Q: The target is a DUF1573 domain-containing protein from Bacteroidales: MRIIKVIFGFSILLTFSCGSKSTTTAEQVLDSTRFAELTYIDDFFDAGTVHSGEQVKHSFRFRNTGNAPLVVKDIIPSCGCTKVEVSKKILKPNEEAYIDVIFDSKGWYGSQYKAVTLRTNGVIREKSVTLKVNVIP

The starting nanobody is: QGQLVESGGGLVQPGGSLRLSCADAGDNFGSYIMAWYRQAPGKERELVARISTIGVTNYADFVKGRFTISRDNAKSTLYLQMNSLKPEDTAMYYCARDNVDSIEDDYWGQGTRVTVSA

Backbone model:
Amino acid sequence: MRIIKVIFGFSILLTFSCGSKSTTTAEQVLDSTRFAELTYIDDFFDAGTVHSGEQVKHSFRFRNTGNAPLVVKDIIPSCGCTKVEVSKKILKPNEEAYIDVIFDSKGWYGSQYKAVTLRTNGVIREKSVTLKVNVIP
Amino acid sequence: QGQLVESGGGLVQPGGSLRLSCADAGDNFGSYIMAWYRQAPGKERELVARISTIGVTNYADFVKGRFTISRDNAKSTLYLQMNSLKPEDTAMYYCARDNVDSIEDDYWGQGTRVTVSA
């Protein structure tokens, strides 16, 4: 009774996964870890009550909380009654800037909510702030 | 080259007042967002007040209504009215133009010294 143990010389084609930890994976991780992030310090302001015809002024603060430059591509007011300006269009990491807003209340009455949207290269491409004001005669 | 020249600094007692001026010898003053910064010895430069091209103003929290920023575009001049001065306000005060479209730092003047001491 001959037991032939044929040890199959397993020619394990060991495809070593060492290539799976390649420069490509590190480059992809580096690319995915480079981002701009728009963060508002304040995104809502209640200006209280004004008489129609008064100008309402406020500055909203924002910061680049990412690790790559934040680029402000557009500033979009919700109506032509709102004059807007940003203090910087390109922010280094941790740099702060302002959205300057003037609402002209002439011809408006009641509770008004005026939004201003920044369009950026941030993770969330569009983010808004809101100015609230109650306009009386 | 466009230069910002600060003036109006000096020695004043606590509770006193000063009016700082910044003359812009360059073009197009009305198109710039303007600011006052200060730097005390051993400290980082910090914002005091800013004024936008559309007339919106902001103040650092430590101002607490004591200072007023203003501009006269016809004279190409920025102002800082400083009231109720405290020893903590002792610093070099700098006029600056914001560089809205660039990652580069703001354009600065040479500064004017304010000393608040008894």
């Amino acid at each position: 009774m001959r037991i032939i143990k044929v040890i199959f010389g397993f020619s394990i084609l060991l495809t070593f996964s060492c290539g799976s930890k390649s420069t490509t994976t590190a480059e992809q991780v580096l690319d995915s870890t480079r981002f701009a992030e728009l963060t508002y310090i304040d995104d809502f302001f209640d200006a209280g009550t004004v008489h129609s015809g008064e100008q309402v002024k406020h500055s909203f603060r924002f910061r680049n909380t990412g690790n790559a430059p934040l680029v402000v591509k557009d500033i979009i007011p919700s109506c032509g009654c709102t004059k807007v300006e940003v203090s910087k269009k390109i922010l280094k990491p941790n740099e702060e800037a302002y959205i300057d807003v003037i609402f002209d209340s002439k011809g408006w009455y009641g509770s008004q909510y005026k939004a201003v949207t920044l369009r950026t290269n941030g993770v969330i491409r569009e983010k808004s702030v809101t100015l609230k004001v109650n306009v009386i005669p | 080259q466009g230069q910002l020249v600060e003036s109006g600094g000096g020695l004043v007692q606590p509770g006193g007042s000063l009016r700082l001026s910044c003359a812009d010898a360059g073009d197009n003053f009305g198109s710039y967002i303007m600011a006052w910064y200060r730097q005390a010895p051993g400290k980082e430069r910090e914002l005091v007040a800013r004024i936008s091209t559309i007339g919106v103003t902001n103040y650092a929290d430590f101002v607490k209504g004591r200072f007023t920023i203003s501009r006269d575009n016809a004279k190409s001049t920025l102002y800082l009215q400083m009231n109720s001065l405290k020893p903590e306000d002792t610093a070099m005060y700098y006029c600056a133009r914001d560089n809205v479209d660039s990652i580069e730092d703001d354009y600065w003047g040479q500064g004017t010294r304010v000393t608040v001491s008894a």

A: Every structure here, and every gain, loss or lack of change, is computed rather than measured.

Q: What does Ser52→Tyr/Thr57→Ser do in the binder's CDR2?

A: Ser52 rests against target Asp100, while Thr57 has no steady contact. Predicted binding is greatly reduced, and no reliable pose emerges. Tyrosine may crowd a tight spot, but neither swap is isolated.

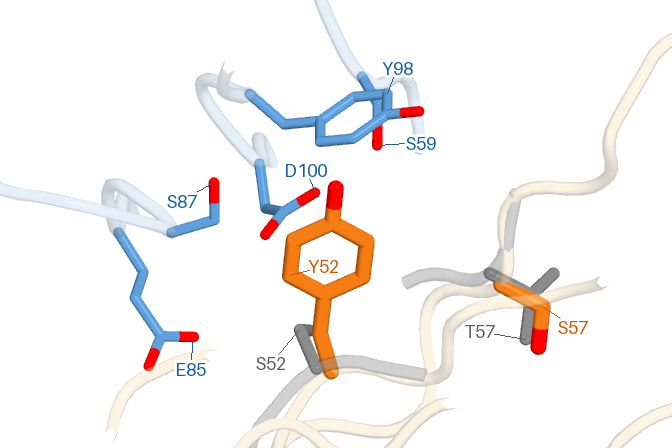
Ser52→Tyr/Thr57→Ser on the earlier pose near target Asp100, with old side chains gray, new ones orange and target residues blue. Dashes in these pictures mark polar contacts in a single prediction; the discussion ignores those that don't recur across predictions.

Q: And Arg50→Glu, also in CDR2?

A: Arg50 lies against target Tyr98 and forms a salt bridge with target Asp100. Computed binding goes down sharply, leaving the pose uncertain. Glutamate would probably repel that aspartate.

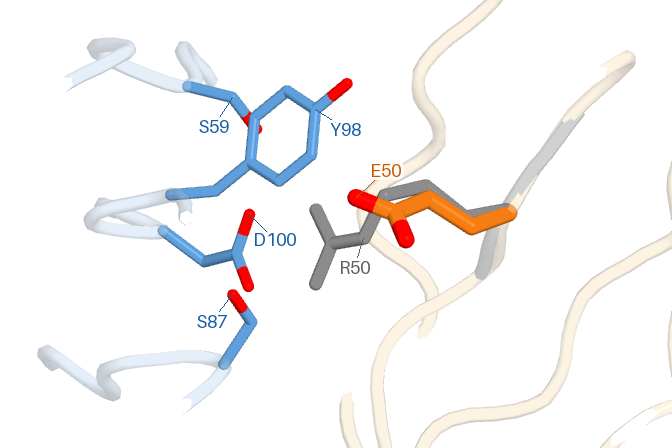
Arg50→Glu on the earlier pose, near target Tyr98 and Asp100.

Q: What about Arg50→Tyr/Val56→Leu?

A: Besides the arginine, this replaces a CDR2 valine touching target Asp100 and Ile102. The design is far less likely to bind, by the model, and has no dependable pose. Tyrosine cannot keep the salt bridge, though leucine may contribute too.

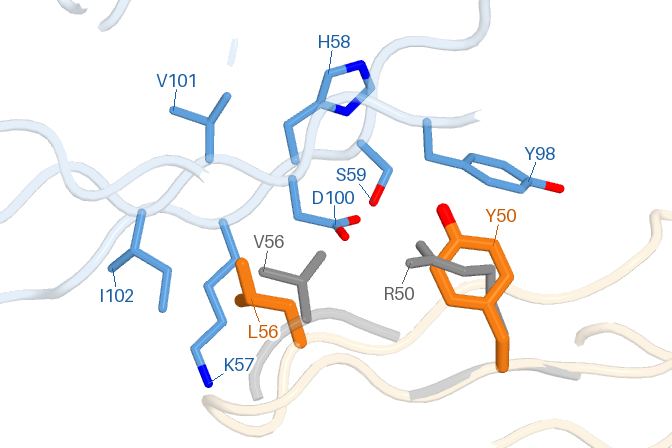
Arg50→Tyr/Val56→Leu on the earlier pose, near target Tyr98, Asp100 and Ile102.

Q: How does Asn58→Tyr fare?

A: This CDR2 asparagine hydrogen-bonds to target Ser59 and touches target Tyr98. Predicted binding is reduced, with the binder's placement unclear. Perhaps the aromatic ring is too bulky here.

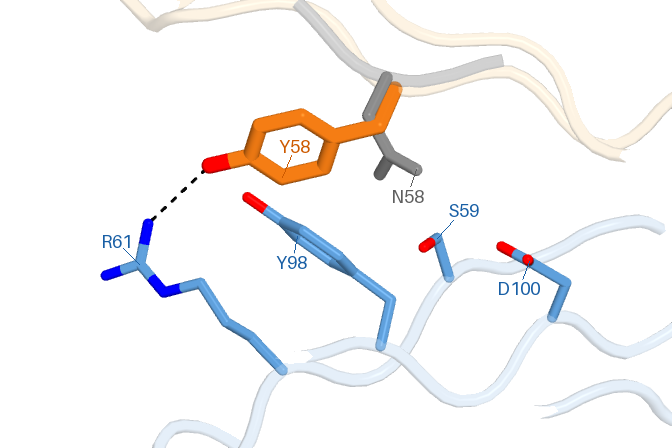
Asn58→Tyr near target Ser59 and Tyr98.

Q: And Ile33→Arg/Arg50→Asn?

A: Ile33, in CDR1, meets target Glu85 and Ser87, while Arg50 pairs with target Asp100. The swaps are predicted to diminish binding greatly, with no trustworthy pose. Lost packing, the lost charge pair or both could be responsible.

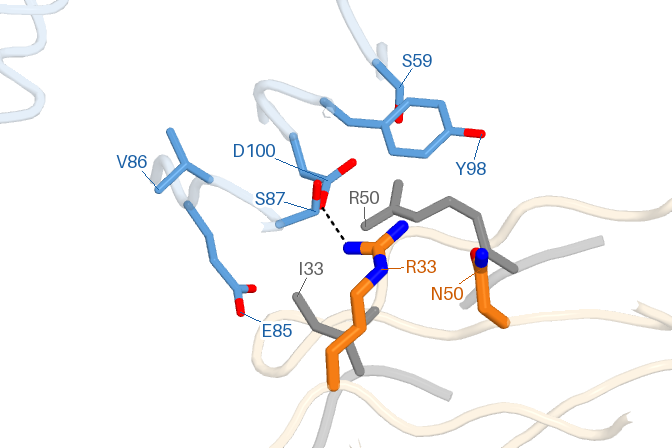
Ile33→Arg/Arg50→Asn near target Glu85, Ser87 and Asp100.

Q: What happens with Ile54→Arg/Asp101→Glu?

A: Ile54, in CDR2, nestles among target Lys83, Val84, Asp100 and Ile102. Asp101, in CDR3, forms a salt bridge with target Lys89. Computed binding goes far down, and the pose is unresolved. Glutamate keeps the negative charge, so arginine in a partly hydrophobic patch is a plausible but unproven cause.

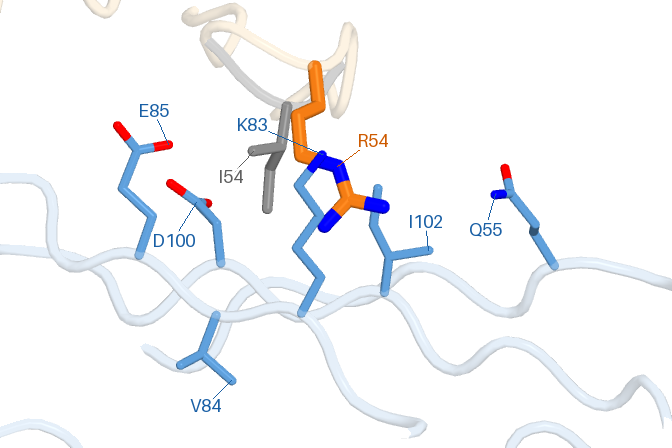
Ile54→Arg on the earlier pose, near target Lys83, Val84 and Ile102.

Q: What about Asn58→Lys?

A: The asparagine contacts target Ser59 and Tyr98. Predicted binding is essentially unchanged. Lysine keeps the tyrosine contact without the hydrogen bond to serine, suggesting that bond is dispensable.

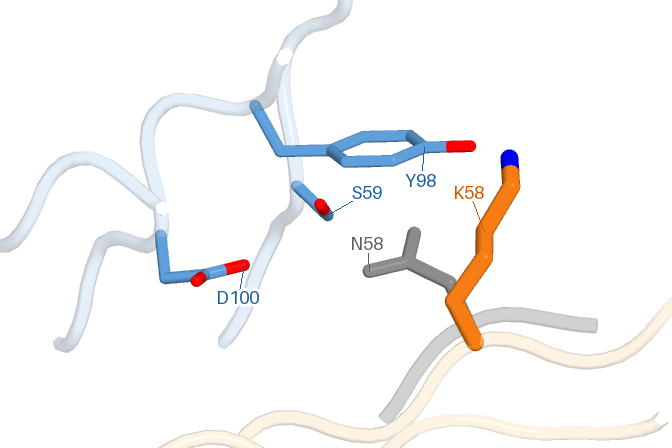
Asn58→Lys near target Ser59 and Tyr98.

Q: And Asn99→Tyr in CDR3?

A: Asn99 only grazes target Lys88. Computed binding stays about level, so the starting sequence remains the best design so far. Tyrosine also just brushes that lysine, apparently adding little, while binder Ile33 loses contact with target Glu85.

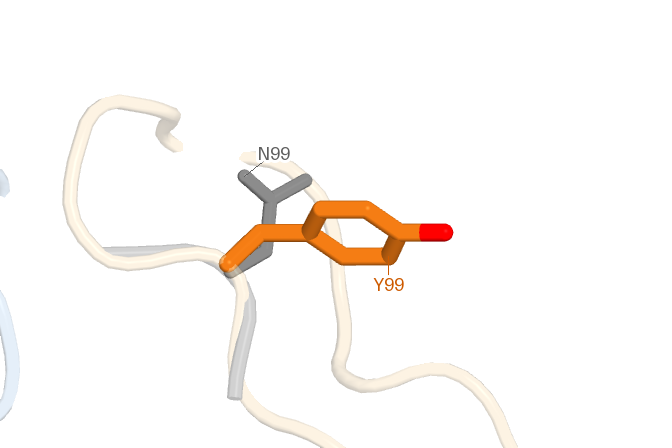
Asn99→Tyr, with no target residue close enough to draw.

Q: What does the neighboring Asp98→Leu do?

A: Binder Asp98 makes marginal contact with target Ser87. Predicted binding is improved, and this becomes the best design so far. Leucine has no steady target contact, so the contacts do not explain the gain.

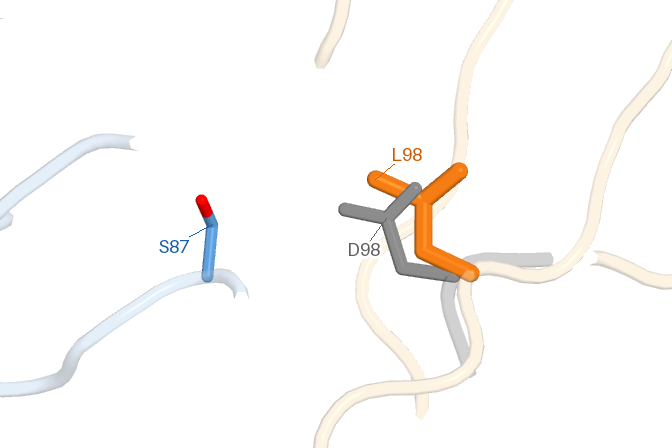
Asp98→Leu near target Ser87.

Q: With Leu98 carried forward, what about Asp101→Pro?

A: Asp101 pairs with target Lys89. By the model, this design is much less likely to bind, and no reliable pose emerges. Besides removing the charge, proline restricts the backbone and may distort CDR3.

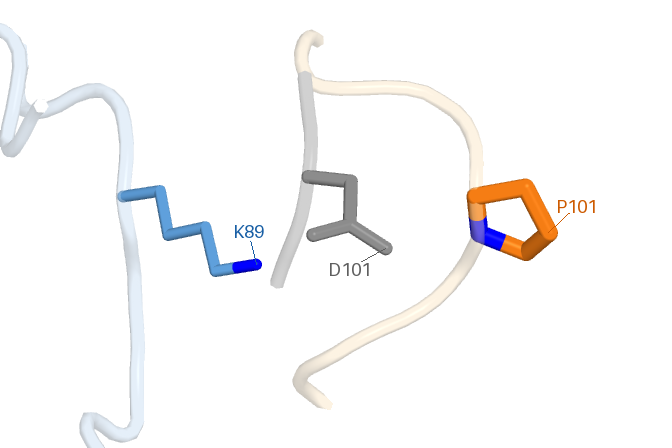
Asp101→Pro on the earlier pose, near target Lys89.

Q: How does Asp105→Trp fare?

A: This CDR3 aspartate forms a salt bridge with target Lys92. Computed binding goes down. Tryptophan finds no steady partner, and binder Asn99 loses a backbone hydrogen bond to target Lys88 present in the best design so far. Bulk seems a poor substitute for the charge pair.

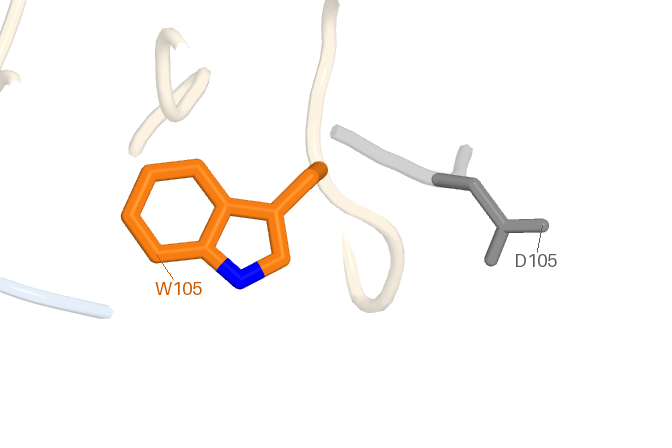
Asp105→Trp with the old binder laid onto the new pose and no target residue close enough to draw.

Q: And Arg50→Asn by itself?

A: In the best design so far, Arg50 hydrogen-bonds to target Ser59 as well as engaging target Tyr98 and Asp100. Predicted binding is greatly reduced, with an uncertain pose. Like glutamate and tyrosine, asparagine lacks the long, positively charged side chain this site appears to favor.

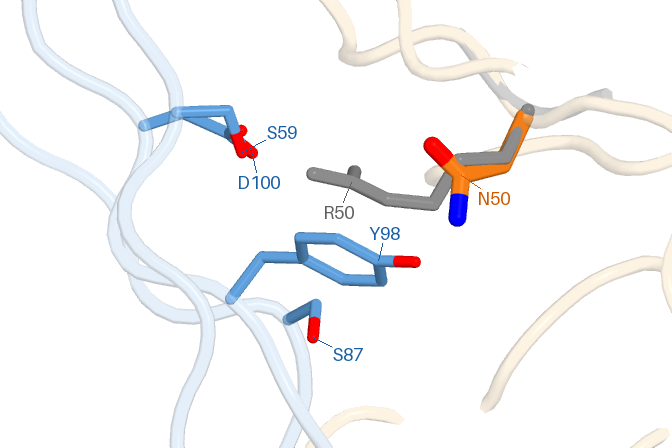
Arg50→Asn on the earlier pose, near target Ser59, Tyr98 and Asp100.

Q: What about Val100→Leu/Asp101→Leu in CDR3?

A: Val100 touches target Ser87, Lys88 and Lys89, with a backbone-to-backbone hydrogen bond to Lys89, which is also Asp101's salt-bridge partner. The pair is predicted to diminish binding. Leu100 keeps the backbone bond but packs only against target Ser87, Leu101 rests on target Lys89, and binder Asn99 loses its bond to target Lys88. Any of these losses might matter.

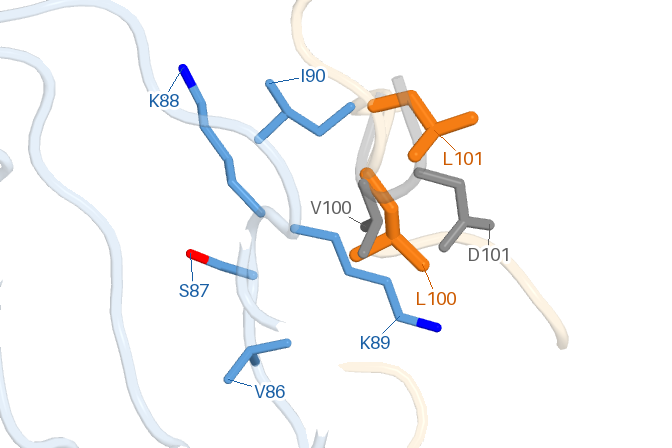
Val100→Leu/Asp101→Leu near target Ser87, Lys88 and Lys89.

Q: And Asn58→Pro/Asp101→Gln?

A: Asn58 bonds to target Ser59 and touches target Tyr98, while Asp101 pairs with target Lys89. Computed binding goes up substantially, making this the best design so far. Pro58 now rests against target Ser59, and Gln101 against target Lys89. Binder Ile54 gains contact with target Glu85, while binder Gly55 and Glu104 gain backbone hydrogen bonds to target Lys57 and Lys88, respectively. Both loops may be seated better, though neither swap can be credited alone.

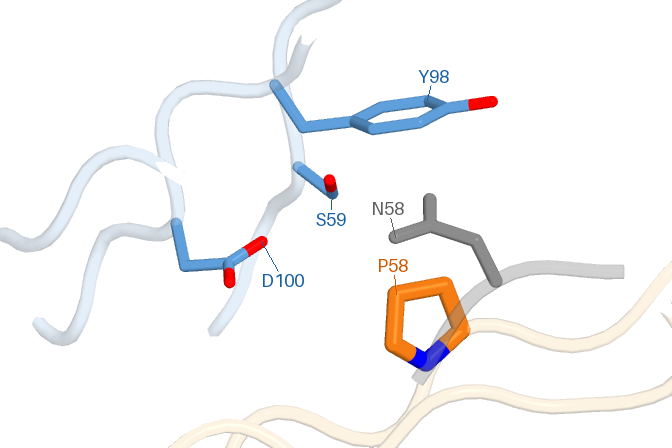
Asn58→Pro near target Ser59 and Tyr98.

Q: Keeping both swaps, what does Ser102→Trp do?

A: This CDR3 serine makes a backbone hydrogen bond to target Lys88. Predicted binding is reduced. Tryptophan keeps that bond, so the contacts leave the drop unexplained.

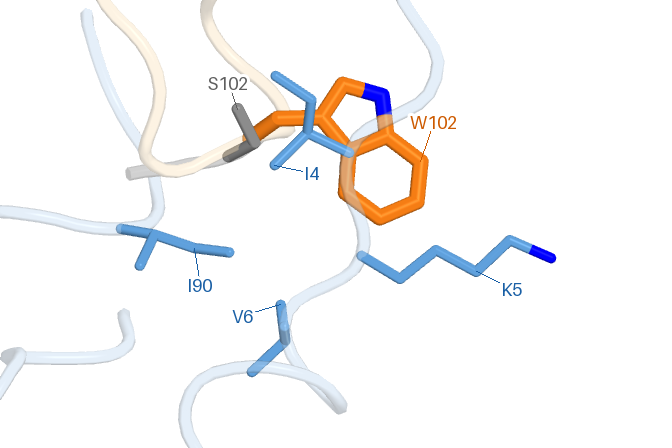
Ser102→Trp with the old binder laid onto the new pose, near target Ile4, Lys5, Val6 and Ile90.

Q: What about Ile54→Lys?

A: Ile54 sits among target Lys83, Val84, Glu85, Asp100 and Ile102. Computed binding goes down steeply, with no dependable pose. As in the design with arginine here, a long, charged side chain probably fits poorly where a branched hydrophobic one packs, despite the nearby acids.

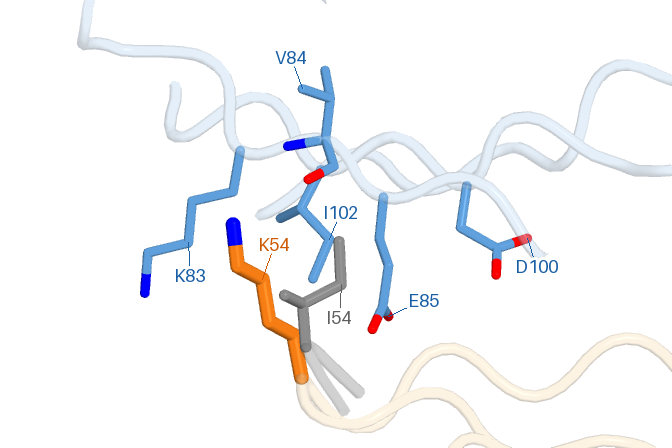
Ile54→Lys on the earlier pose, near target Lys83, Val84, Glu85, Asp100 and Ile102.

Q: Which design comes out best overall?

A: The one carrying Asn58→Pro/Asp98→Leu/Asp101→Gln, with a confidently modelled interface and predicted binding greatly improved over the start: QGQLVESGGGLVQPGGSLRLSCADAGDNFGSYIMAWYRQAPGKERELVARISTIGVTPYADFVKGRFTISRDNAKSTLYLQMNSLKPEDTAMYYCARLNVQSIEDDYWGQGTRVTVSA

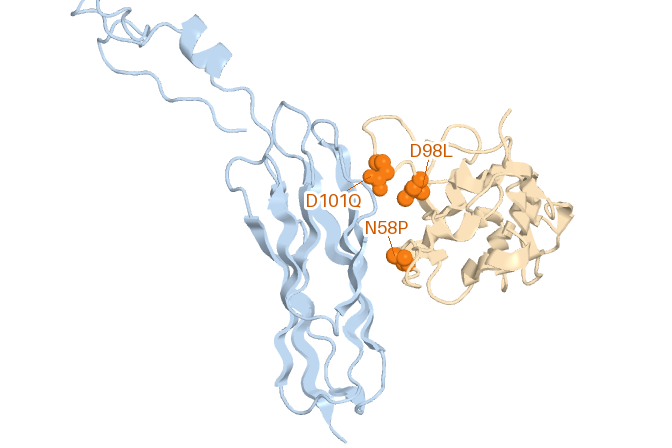
The final complex, with the target pale blue, the binder pale orange and side chains that differ from the start as orange spheres.

Q: What does this target want from a binder?

A: The predictions favor CDR2 lying against the target's strands, with Arg50 reaching target Asp100 and hydrophobic Ile54 packed against target Val84 and Ile102. Binder Ile33, Ser52 and Val56 add packing, though their individual importance is untested.

CDR3 follows the target's lysine-rich loop, making backbone hydrogen bonds to target Lys88 and Lys89. Binder Val100 and Ile103 supply hydrophobic contact, and acidic Asp105 pairs with target Lys92. The model also favors binder Leu98, and Pro58 together with Gln101, so a salt bridge to target Lys89 appears optional.

In the binder, the predictions argue against replacing Arg50 and against positive charge at 54, tyrosine at 58, proline at 101, and tryptophan at 102 or 105.